# Editing an antibody against an AMP-binding enzyme

The target is an AMP-binding enzyme from Actinomycetes, possibly just one domain of it.

Target sequence: MLHEHPAVLEAAVIGRPDDRLGEEVVAFIALKNGTSATPDEVVAFCKERLAAYKYPREVVVLDELPKGGSGKVLKTELRASL

Starting antibody Fv: VH: DVQLQESGPGLVKPSQSLSLTCSVTGYSITNGNYWNWIRQFPGNKLEWMGYINARGTTNYNPSLKNRVSITRDTSKNQFFLKLNSVTAEDTARYYCTRRKQGLDYWGQGTLVTVSA VL: DIVMTQSQKFMSTSVGDRVSITCKASQNVYLNLAWYQQKPGQSPKLLIYSISKRHTGVPDRFTGSGSGTDFTLTINNMKSEDLADYFCQQSNYYPITFGAGTKLELK

Predicted complex (target, then binder):
């Protein structure tokens, strides 16, 4: 989904509690080297391609997604930053 | 080992343009990362002025009101700062930096004084 | 612009102390929070990126913590070479912004 954006190298999606929506979706992305995209551009890209309940309401751009020893994204660190 | 070094005139007259060069060794500015200009005023306040990335895309601090431009010469592995219409308030130490994860390499900085 | 507030401009400390320098962002900056050390006559040097990750070569006595809008740089077992200015910095929003700095001084 987000990996289809030409500037996105990798992405992770985290749910955040929201009193009005139950759970809000936040996407953390790392960009391909030498590329750029604003959070708003990425959200707009997702809105064009996803149903309203699947696209992230907020995008956070990181230099690198946090990884564990296995190379897997550490979603616990991302969730703690919310 | 990555090294950055600023160069350019240390004294500029009001209303003229400030022009600086950052010479980079040990890493190609087209390989990746963000290549930034940051200045430090008397009193130590730090201000991000803008970057040029590995593909030549720029992003500028809006507070500079379009007075700033950042360009590069990839054959010399250099990037440049131009700041137009300077005043005494532009007197600062100017740094070039690389951003990879944080601003991990800084030049030594060059003092630019704007004075009649 | 995101305002980064370091409420203490000066902090008095002694060698061997545990020192905590605080930084408050005007909005959530997620993981995009870094700390820099600057000694007199030198360029800033990266200490911590992504809130808590030490840059290569930074001693273990430097730790970063916090989340949301409230962040802390802690120096355990303070050494004389740690007397410097310390700046927090956010890079979640453009323009990138810095705190005004905290200077560590000997008592």
């Amino acid at each position: 989904m987000l990996h289809e954006h030409p500037a996105v190298l990798e992405a992770a999606v985290i749910g955040r509690p929201d009193d009005r929506l139950g759970e809000e979706v936040v996407a953390f992305i790392a960009l391909k080297n030498g590329t750029s995209a604003t959070p708003d551009e990425v959200v707009a890209f997702c809105k064009e391609r996803l149903a309203a309940y699947k696209y992230p309401r907020e995008v956070v751009v990181l230099d690198e997604l946090p990884k564990g020893g296995s190379g897997k994204v550490l979603k616990t660190e991302l969730r703690a930053s919310l | 080992d990555v090294q950055l070094q600023e160069s350019g005139p240390g004294l500029v007259k009001p209303s003229q343009s400030l022009s600086l060069t950052c010479s980079v060794t040990g890493y190609s500015i087209t390989n990746g990362n963000y290549w930034n200009w940051i200045r430090q005023f008397p009193g130590n306040k730090l201000e991000w002025m803008g970057y040029i990335n590995a593909r030549g895309t720029t992003n500028y601090n809006p507070s500079l009101k379009n007075r700033v431009s950042i360009t590069r010469d990839t054959s010399k592995n250099q990037f440049f700062l131009k700041l137009n219409s300077v005043t005494a308030e532009d007197t600062a130490r100017y740094y070039c930096t690389r951003r990879k994860q944080g601003l991990d390499y800084w030049g030594q900085g060059t003092l630019v004084t704007v004075s009649a | 612009d995101i305002v980064m507030t370091q409420s203490q401009k000066f902090m008095s400390t002694s060698v061997g102390d545990r020192v905590s320098i605080t930084c408050k962002a005007s909005q959530n900056v997620y993981l995009n929070l870094a700390w820099y050390q600057q000694k007199p006559g030198q360029s800033p040097k990266l200490l911590i990126y992504s809130i808590s990750k030490r840059h290569t070569g930074v001693p273990d006595r430097f730790t970063g913590s916090g989340s949301g809008t409230d962040f802390t740089l802690t120096i355990n077992n303070m050494k004389s070479e740690d007397l410097a200015d310390y700046f927090c910095q956010q890079s979640n929003y453009y323009p990138i912004t810095f705190g005004a700095g905290t200077k560590l001084e000997l008592k």

The site spans a loop around Asn33 and Gly34, a strand and acidic loop from Glu58 to Pro66, and the C-terminal end, including Ser81 and Leu82. Antibody residues carry H: or L: for the heavy or light chain and are numbered sequentially along each; target residues have no prefix.

All structures and outcomes here come from computational prediction, not measurement. Each design edits the reference, the best design so far, and is compared with it.

## Design 1: H:Tyr34 to Trp, H:Ala54 to Leu, L:Asn32 to Ser

H:Tyr34 in CDR-H1 grazes Leu31 and Thr35, H:Ala54 in CDR-H2 grazes Gly34, and L:Asn32 in CDR-L1 hydrogen-bonds to the Val61 backbone.

The design ranks worse, and its placement on the target is uncertain. The larger side chains may crowd the loop, or serine may be too short to reach Val61.

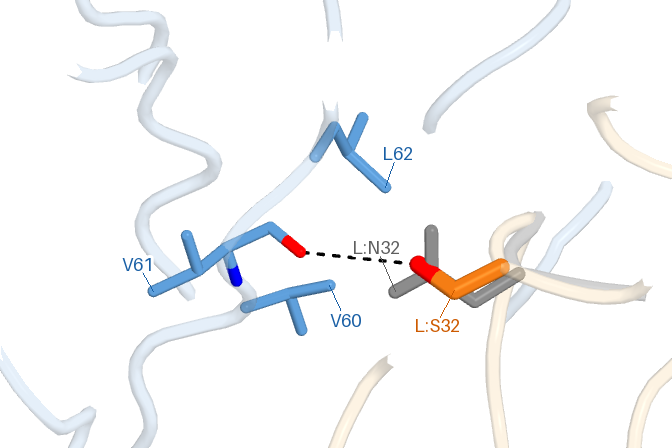
L:Asn32 to Ser beside Val60, Val61 and Leu62, with the old side chain gray, the new one orange and the target blue. Dashes in these pictures mark polar contacts in a single prediction; the text follows the consensus of the predictions, so the two can differ.

## Design 2: L:Tyr30 to His

In CDR-L1, L:Tyr30 hydrogen-bonds to Glu58 and rests against Glu58, Val60 and Leu82.

This edit underperforms in silico and yields no reliable pose. The smaller, more polar ring may cover Val60 and Leu82 less well in this setting.

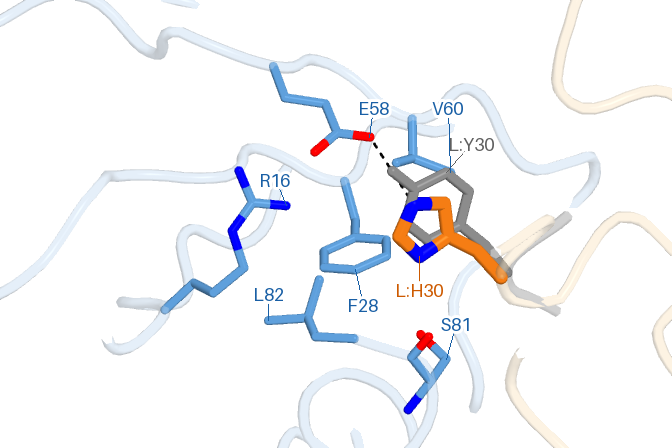
L:Tyr30 to His near Glu58, Val60, Ser81 and Leu82.

## Design 3: H:Asn53 to Asp, H:Arg55 to Gln, H:Gln101 to Arg, L:Tyr30 to His

H:Asn53 and H:Arg55 lie against Gly34, the asparagine also bonding to its backbone. H:Gln101 in CDR-H3 hydrogen-bonds to Glu64, and L:Tyr30 meets Glu58, Val60 and Leu82.

The combination comes out ahead in the prediction and becomes the reference. H:Asp53 hydrogen-bonds to the side chain and backbone of Ser36, H:Gln55 touches Thr35, and H:Arg101 forms a salt bridge with Glu64. L:His30 keeps the Glu58 bond and adds one to the Ser81 backbone, while H:Tyr34 and H:Tyr27 gain bonds to the loop. Since histidine alone loses ground, the heavy-chain edits probably supply the gain or a setting that suits it.

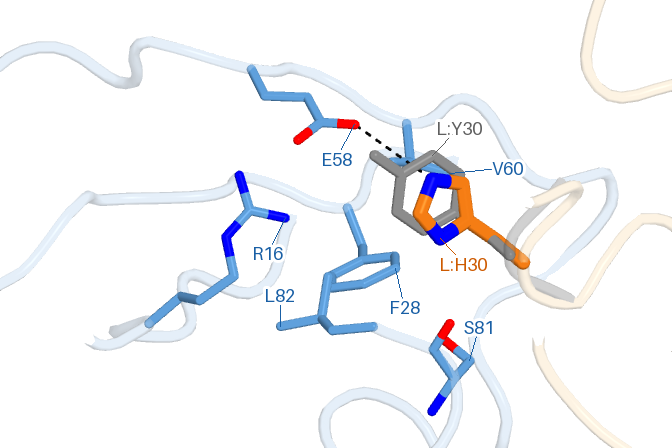
L:Tyr30 to His among Glu58, Val60, Ser81 and Leu82.

## Design 4: H:Tyr27 to Ile, H:Tyr34 to Phe, H:Tyr51 to Lys

These tyrosines all hydrogen-bond to the same loop: H:Tyr27 to Asn33, H:Tyr34 to the Thr35 backbone, and H:Tyr51 to Ser36.

The design ranks far worse, with no dependable pose. Every edit removes a hydroxyl, which plausibly weakens the hold on this polar loop.

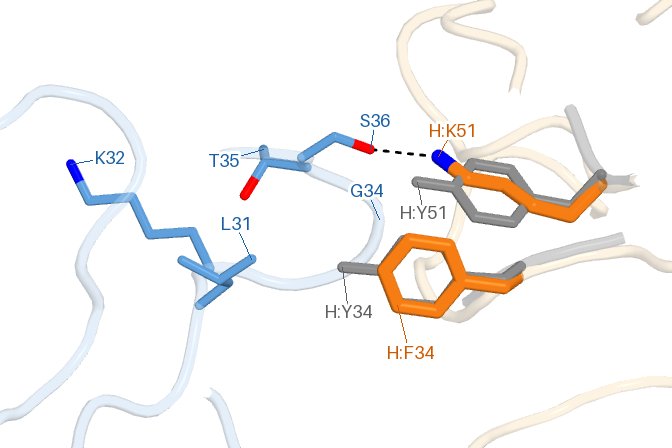
H:Tyr34 to Phe and H:Tyr51 to Lys beside Gly34, Thr35 and Ser36.

## Design 5: H:Asn59 to Phe

H:Asn59, in CDR-H2, has no stable contact with the target.

The prediction is essentially unchanged, so the reference stays. The ring reaches Thr38, but this peripheral contact apparently adds little.

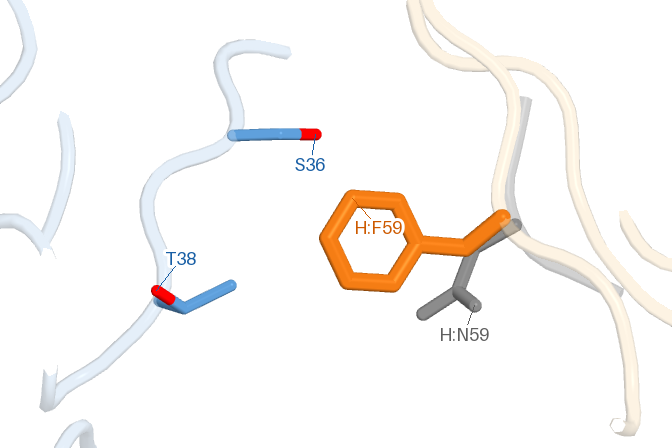
H:Asn59 to Phe near Ser36 and Thr38.

## Design 6: H:Tyr34 to Arg, H:Asp53 to Asn, H:Arg99 to Ile, H:Arg101 to Lys

H:Tyr34 and H:Asp53 hold Gly34 through Ser36. In CDR-H3, H:Arg99 and H:Arg101 form salt bridges with Asp63 and Glu64, respectively.

These edits are predicted to diminish binding sharply, and no convincing pose emerges. Isoleucine cannot pair with Asp63, and the loop contacts are altered simultaneously, so both regions may suffer.

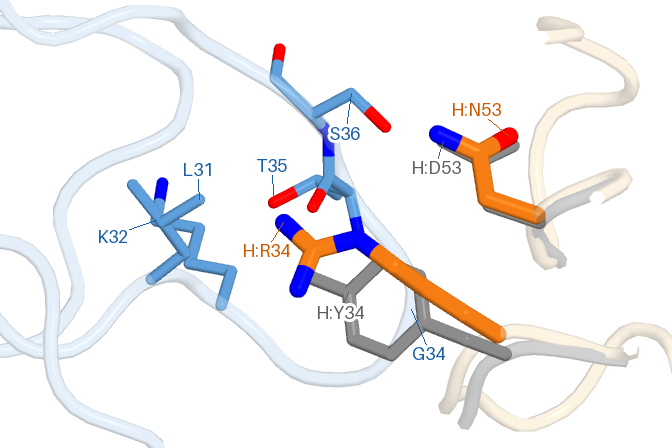
H:Tyr34 to Arg and H:Asp53 to Asn, laid onto the reference pose near Gly34, Thr35 and Ser36.

## Design 7: H:Asn33 to Gly, H:Lys100 to Asp, H:Leu103 to Phe

H:Asn33 bonds through its backbone to the target's Asn33. In CDR-H3, H:Lys100 only brushes Asp63, and H:Leu103 makes no consistent contact.

This design outperforms the reference in silico and replaces it. H:Gly33 keeps the backbone bond, which needs no side chain. H:Asp100 remains marginal, and H:Phe103 stays off the target. H:Arg101 now also lies against Asp63, while H:Tyr27 and H:Gly102 lose their hydrogen bonds. The contacts do not clearly explain the gain.

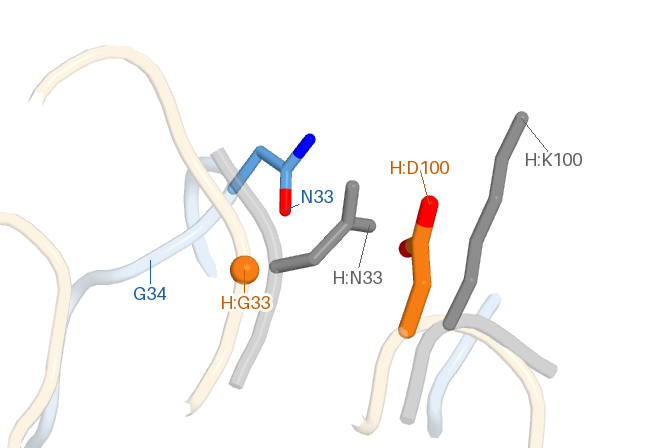
H:Asn33 to Gly and H:Lys100 to Asp near the target's Asn33 and Gly34.

## Design 8: H:Gly33 to Asn, H:Tyr34 to Ala, L:His30 to Tyr

H:Gly33 bonds to Asn33, and H:Tyr34 covers Gly34 and Thr35. L:His30 touches Val60 and Leu82 and bonds to the Ser81 backbone.

The result falls far behind in the prediction. H:Asn33 keeps the backbone bond and L:Tyr30 bonds to Glu58, but H:Ala34 loses touch with the target, and H:Tyr51 releases Ser36. Removing the ring at H:34 is the likeliest cause, though it is not tested alone.

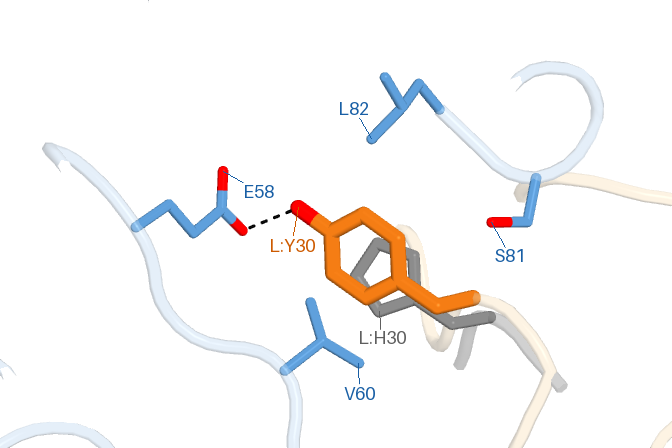
L:His30 to Tyr beside Glu58, Val60, Ser81 and Leu82.

## Design 9: H:Ala54 to Ser

H:Ala54 sits against Gly34, their backbones hydrogen-bonded.

Serine ranks about level, and alanine stays. It preserves these contacts and adds a bond to the Gly34 backbone, perhaps only repaying the cost of taking its hydroxyl out of water.

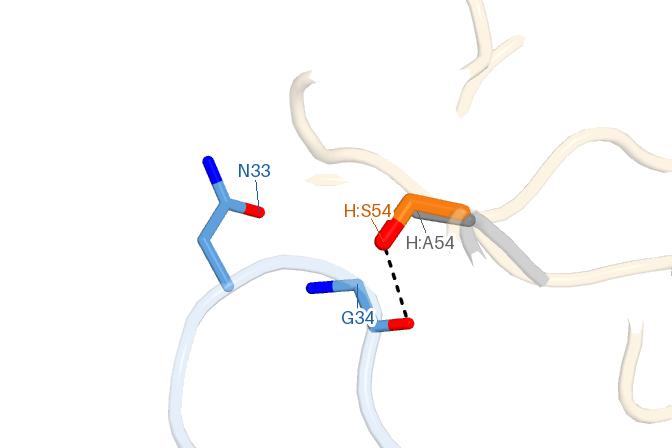
H:Ala54 to Ser next to Asn33 and Gly34.

## Design 10: H:Ala54 to Asn, H:Gln55 to Tyr, H:Thr57 to Tyr

These CDR-H2 residues rest against Gly34, Thr35 and Ser36, respectively.

The design underperforms badly in silico and cannot be placed with confidence. Each replacement is larger, which may prevent the close approach that backbone hydrogen bonds require.

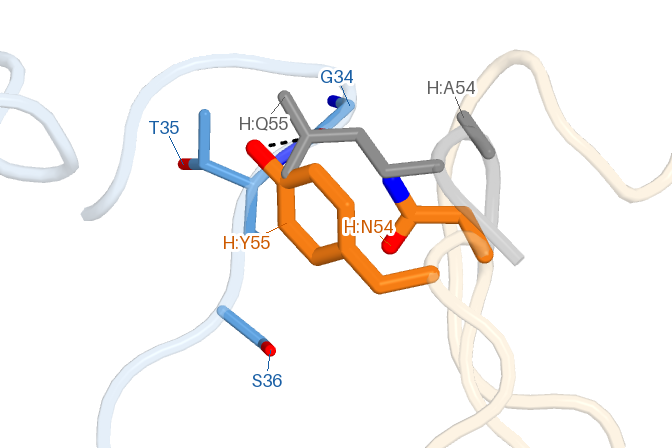
H:Gln55 to Tyr and H:Ala54 to Asn along Gly34, Thr35 and Ser36.

## Design 11: L:Tyr93 to Asn

L:Tyr93, in CDR-L3, makes no lasting contact with the target.

The edit is predicted to boost binding and is carried forward. Asparagine stays off the target too, while L:His30 trades its Ser81 hydrogen bond for packing against that residue. The effect may be indirect; the contacts leave it unexplained.

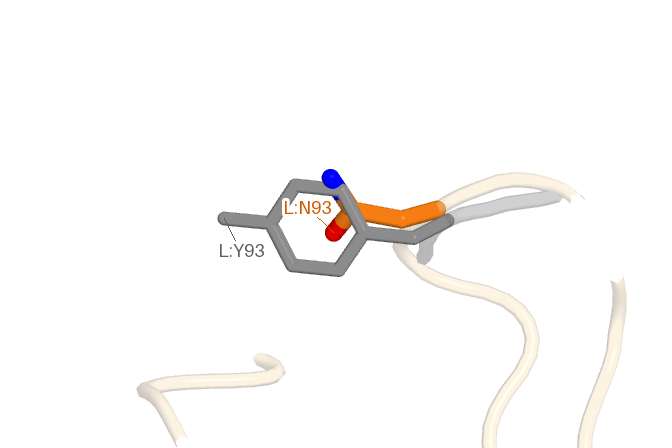
L:Tyr93 to Asn, with no target residue close enough to draw.

## Design 12: H:Asn59 to Phe, L:Tyr49 to Gly, L:Ile96 to Trp

The framework residue L:Tyr49 hydrogen-bonds to Glu64. Neither H:Asn59 nor L:Ile96, in CDR-L3, steadily touches the target.

Together the edits rank better, giving a new reference. H:Phe59 meets Thr38, while L:Gly49 and L:Trp96 make no stable contact. L:Lys53 gains a salt bridge with Glu64, possibly using space the tyrosine vacates, though H:Thr57 and H:Arg101 lose some packing. Phenylalanine alone is neutral in design 5, so the light-chain edits probably matter.

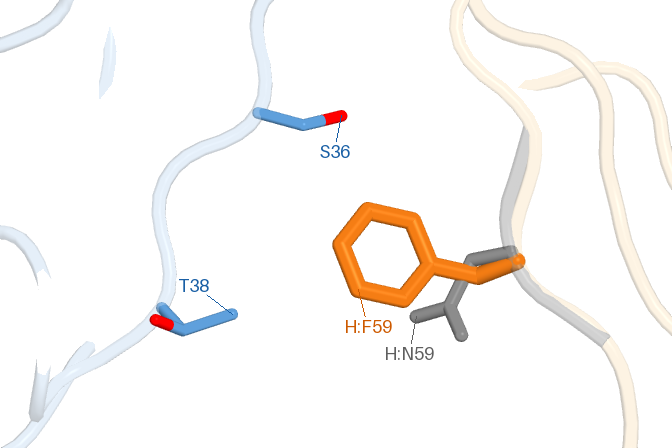
H:Asn59 to Phe beside Ser36 and Thr38.

## Design 13: H:Arg99 to Tyr, H:Asp100 to Glu, L:Asn28 to Arg

H:Arg99 pairs with Asp63, H:Asp100 grazes Asn33, and L:Asn28 in CDR-L1 bonds to the Ser81 backbone.

This design comes out behind in the prediction. H:Tyr99 hydrogen-bonds to Asp63, H:Glu100 to Asn33, and L:Arg28 to the backbones of Ser81 and Leu82. However, the salt bridges from H:99 and L:Lys53 disappear, suggesting that the added bonds cannot replace charge pairing at the acidic loop.

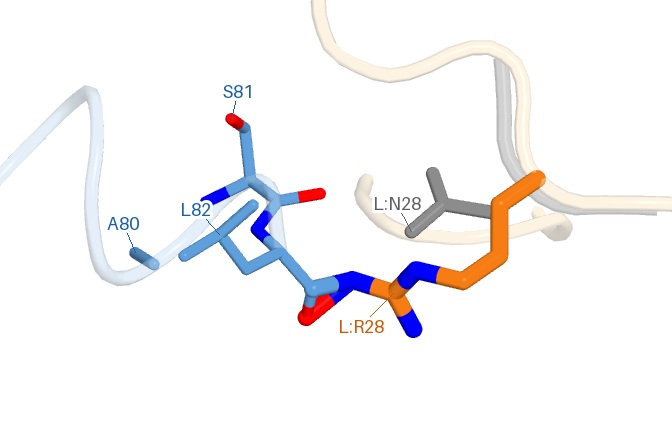
L:Asn28 to Arg near Ala80, Ser81 and Leu82.

## Design 14: H:Phe59 to Ser, H:Asp100 to Lys, H:Arg101 to Gln, L:His30 to Tyr

H:Phe59 touches Thr38, H:Asp100 brushes Asn33, and H:Arg101 pairs with Glu64. L:His30 lies against Val60, Ser81 and Leu82.

Predicted binding diminishes. L:Tyr30 adds contacts with Phe28 and Glu58, H:Lys100 remains marginal, and H:Ser59 leaves Thr38. H:Gln101 still touches Asp63 and Glu64 but cannot form a salt bridge, a plausible contributor to the loss.

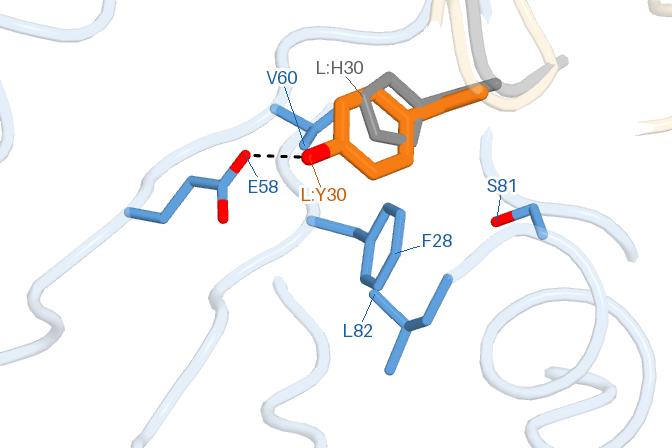
L:His30 to Tyr among Phe28, Glu58, Val60, Ser81 and Leu82.

## Design 15: H:Tyr27 to Arg, H:Ala54 to Phe, L:Asn28 to Glu, L:Leu31 to Ile

H:Tyr27 skims Asn33, H:Ala54 sits against Gly34, and L:Asn28 bonds to the Ser81 backbone. L:Leu31 nestles among Leu62, Pro66 and Ser81.

The design ranks much worse, and its pose is unresolved. Phenylalanine may crowd Gly34, glutamate lacks asparagine's hydrogen-bond donor, and isoleucine branches differently from leucine. Any of these could contribute.

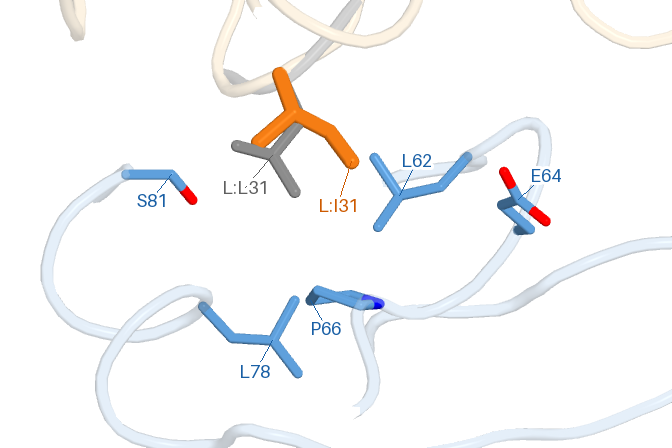
L:Leu31 to Ile, laid onto the reference pose near Leu62, Pro66, Leu78 and Ser81.

## The final design

Design 12 is the best overall, combining the edits of designs 3, 7, 11 and 12. It ranks far better than the start, with moderate confidence in its predicted interface.

Final sequence: VH: DVQLQESGPGLVKPSQSLSLTCSVTGYSITNGGYWNWIRQFPGNKLEWMGYIDAQGTTFYNPSLKNRVSITRDTSKNQFFLKLNSVTAEDTARYYCTRRDRGFDYWGQGTLVTVSA VL: DIVMTQSQKFMSTSVGDRVSITCKASQNVHLNLAWYQQKPGQSPKLLIGSISKRHTGVPDRFTGSGSGTDFTLTINNMKSEDLADYFCQQSNNYPWTFGAGTKLELK

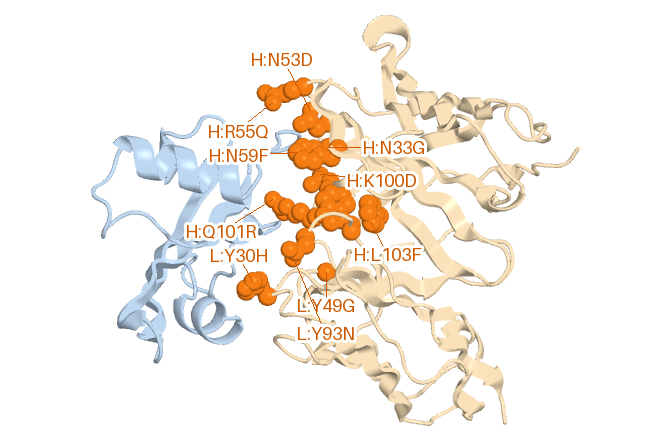
The final complex, with the target pale blue, the antibody pale orange and side chains that differ from the start as orange spheres.

## What this target wants from a binder

Most edits come in groups, so these preferences are largely inferred.

Along the loop from Asn33 to Ser36, the predictions favor close hydrogen bonding: tyrosines at H:34 and H:51, aspartate at H:53, and a small alanine or serine at H:54. At Asp63 and Glu64 they favor positive charge, from H:Arg99, H:Arg101 and L:Lys53.

The patch formed by Val60, Leu62, Pro66 and Leu82 appears to suit leucine at L:31 and a ring at L:30, where histidine's value depends on context. Asparagines at L:28 and L:32 bond to the adjacent target backbone. Away from the target, asparagine is favored over tyrosine at L:93.

The predictions argue against replacing H:Tyr34, adding bulk at H:54, or neutralizing the CDR-H3 arginines, since every design that does so ranks worse. An extra contact alone does not ensure stronger predicted binding.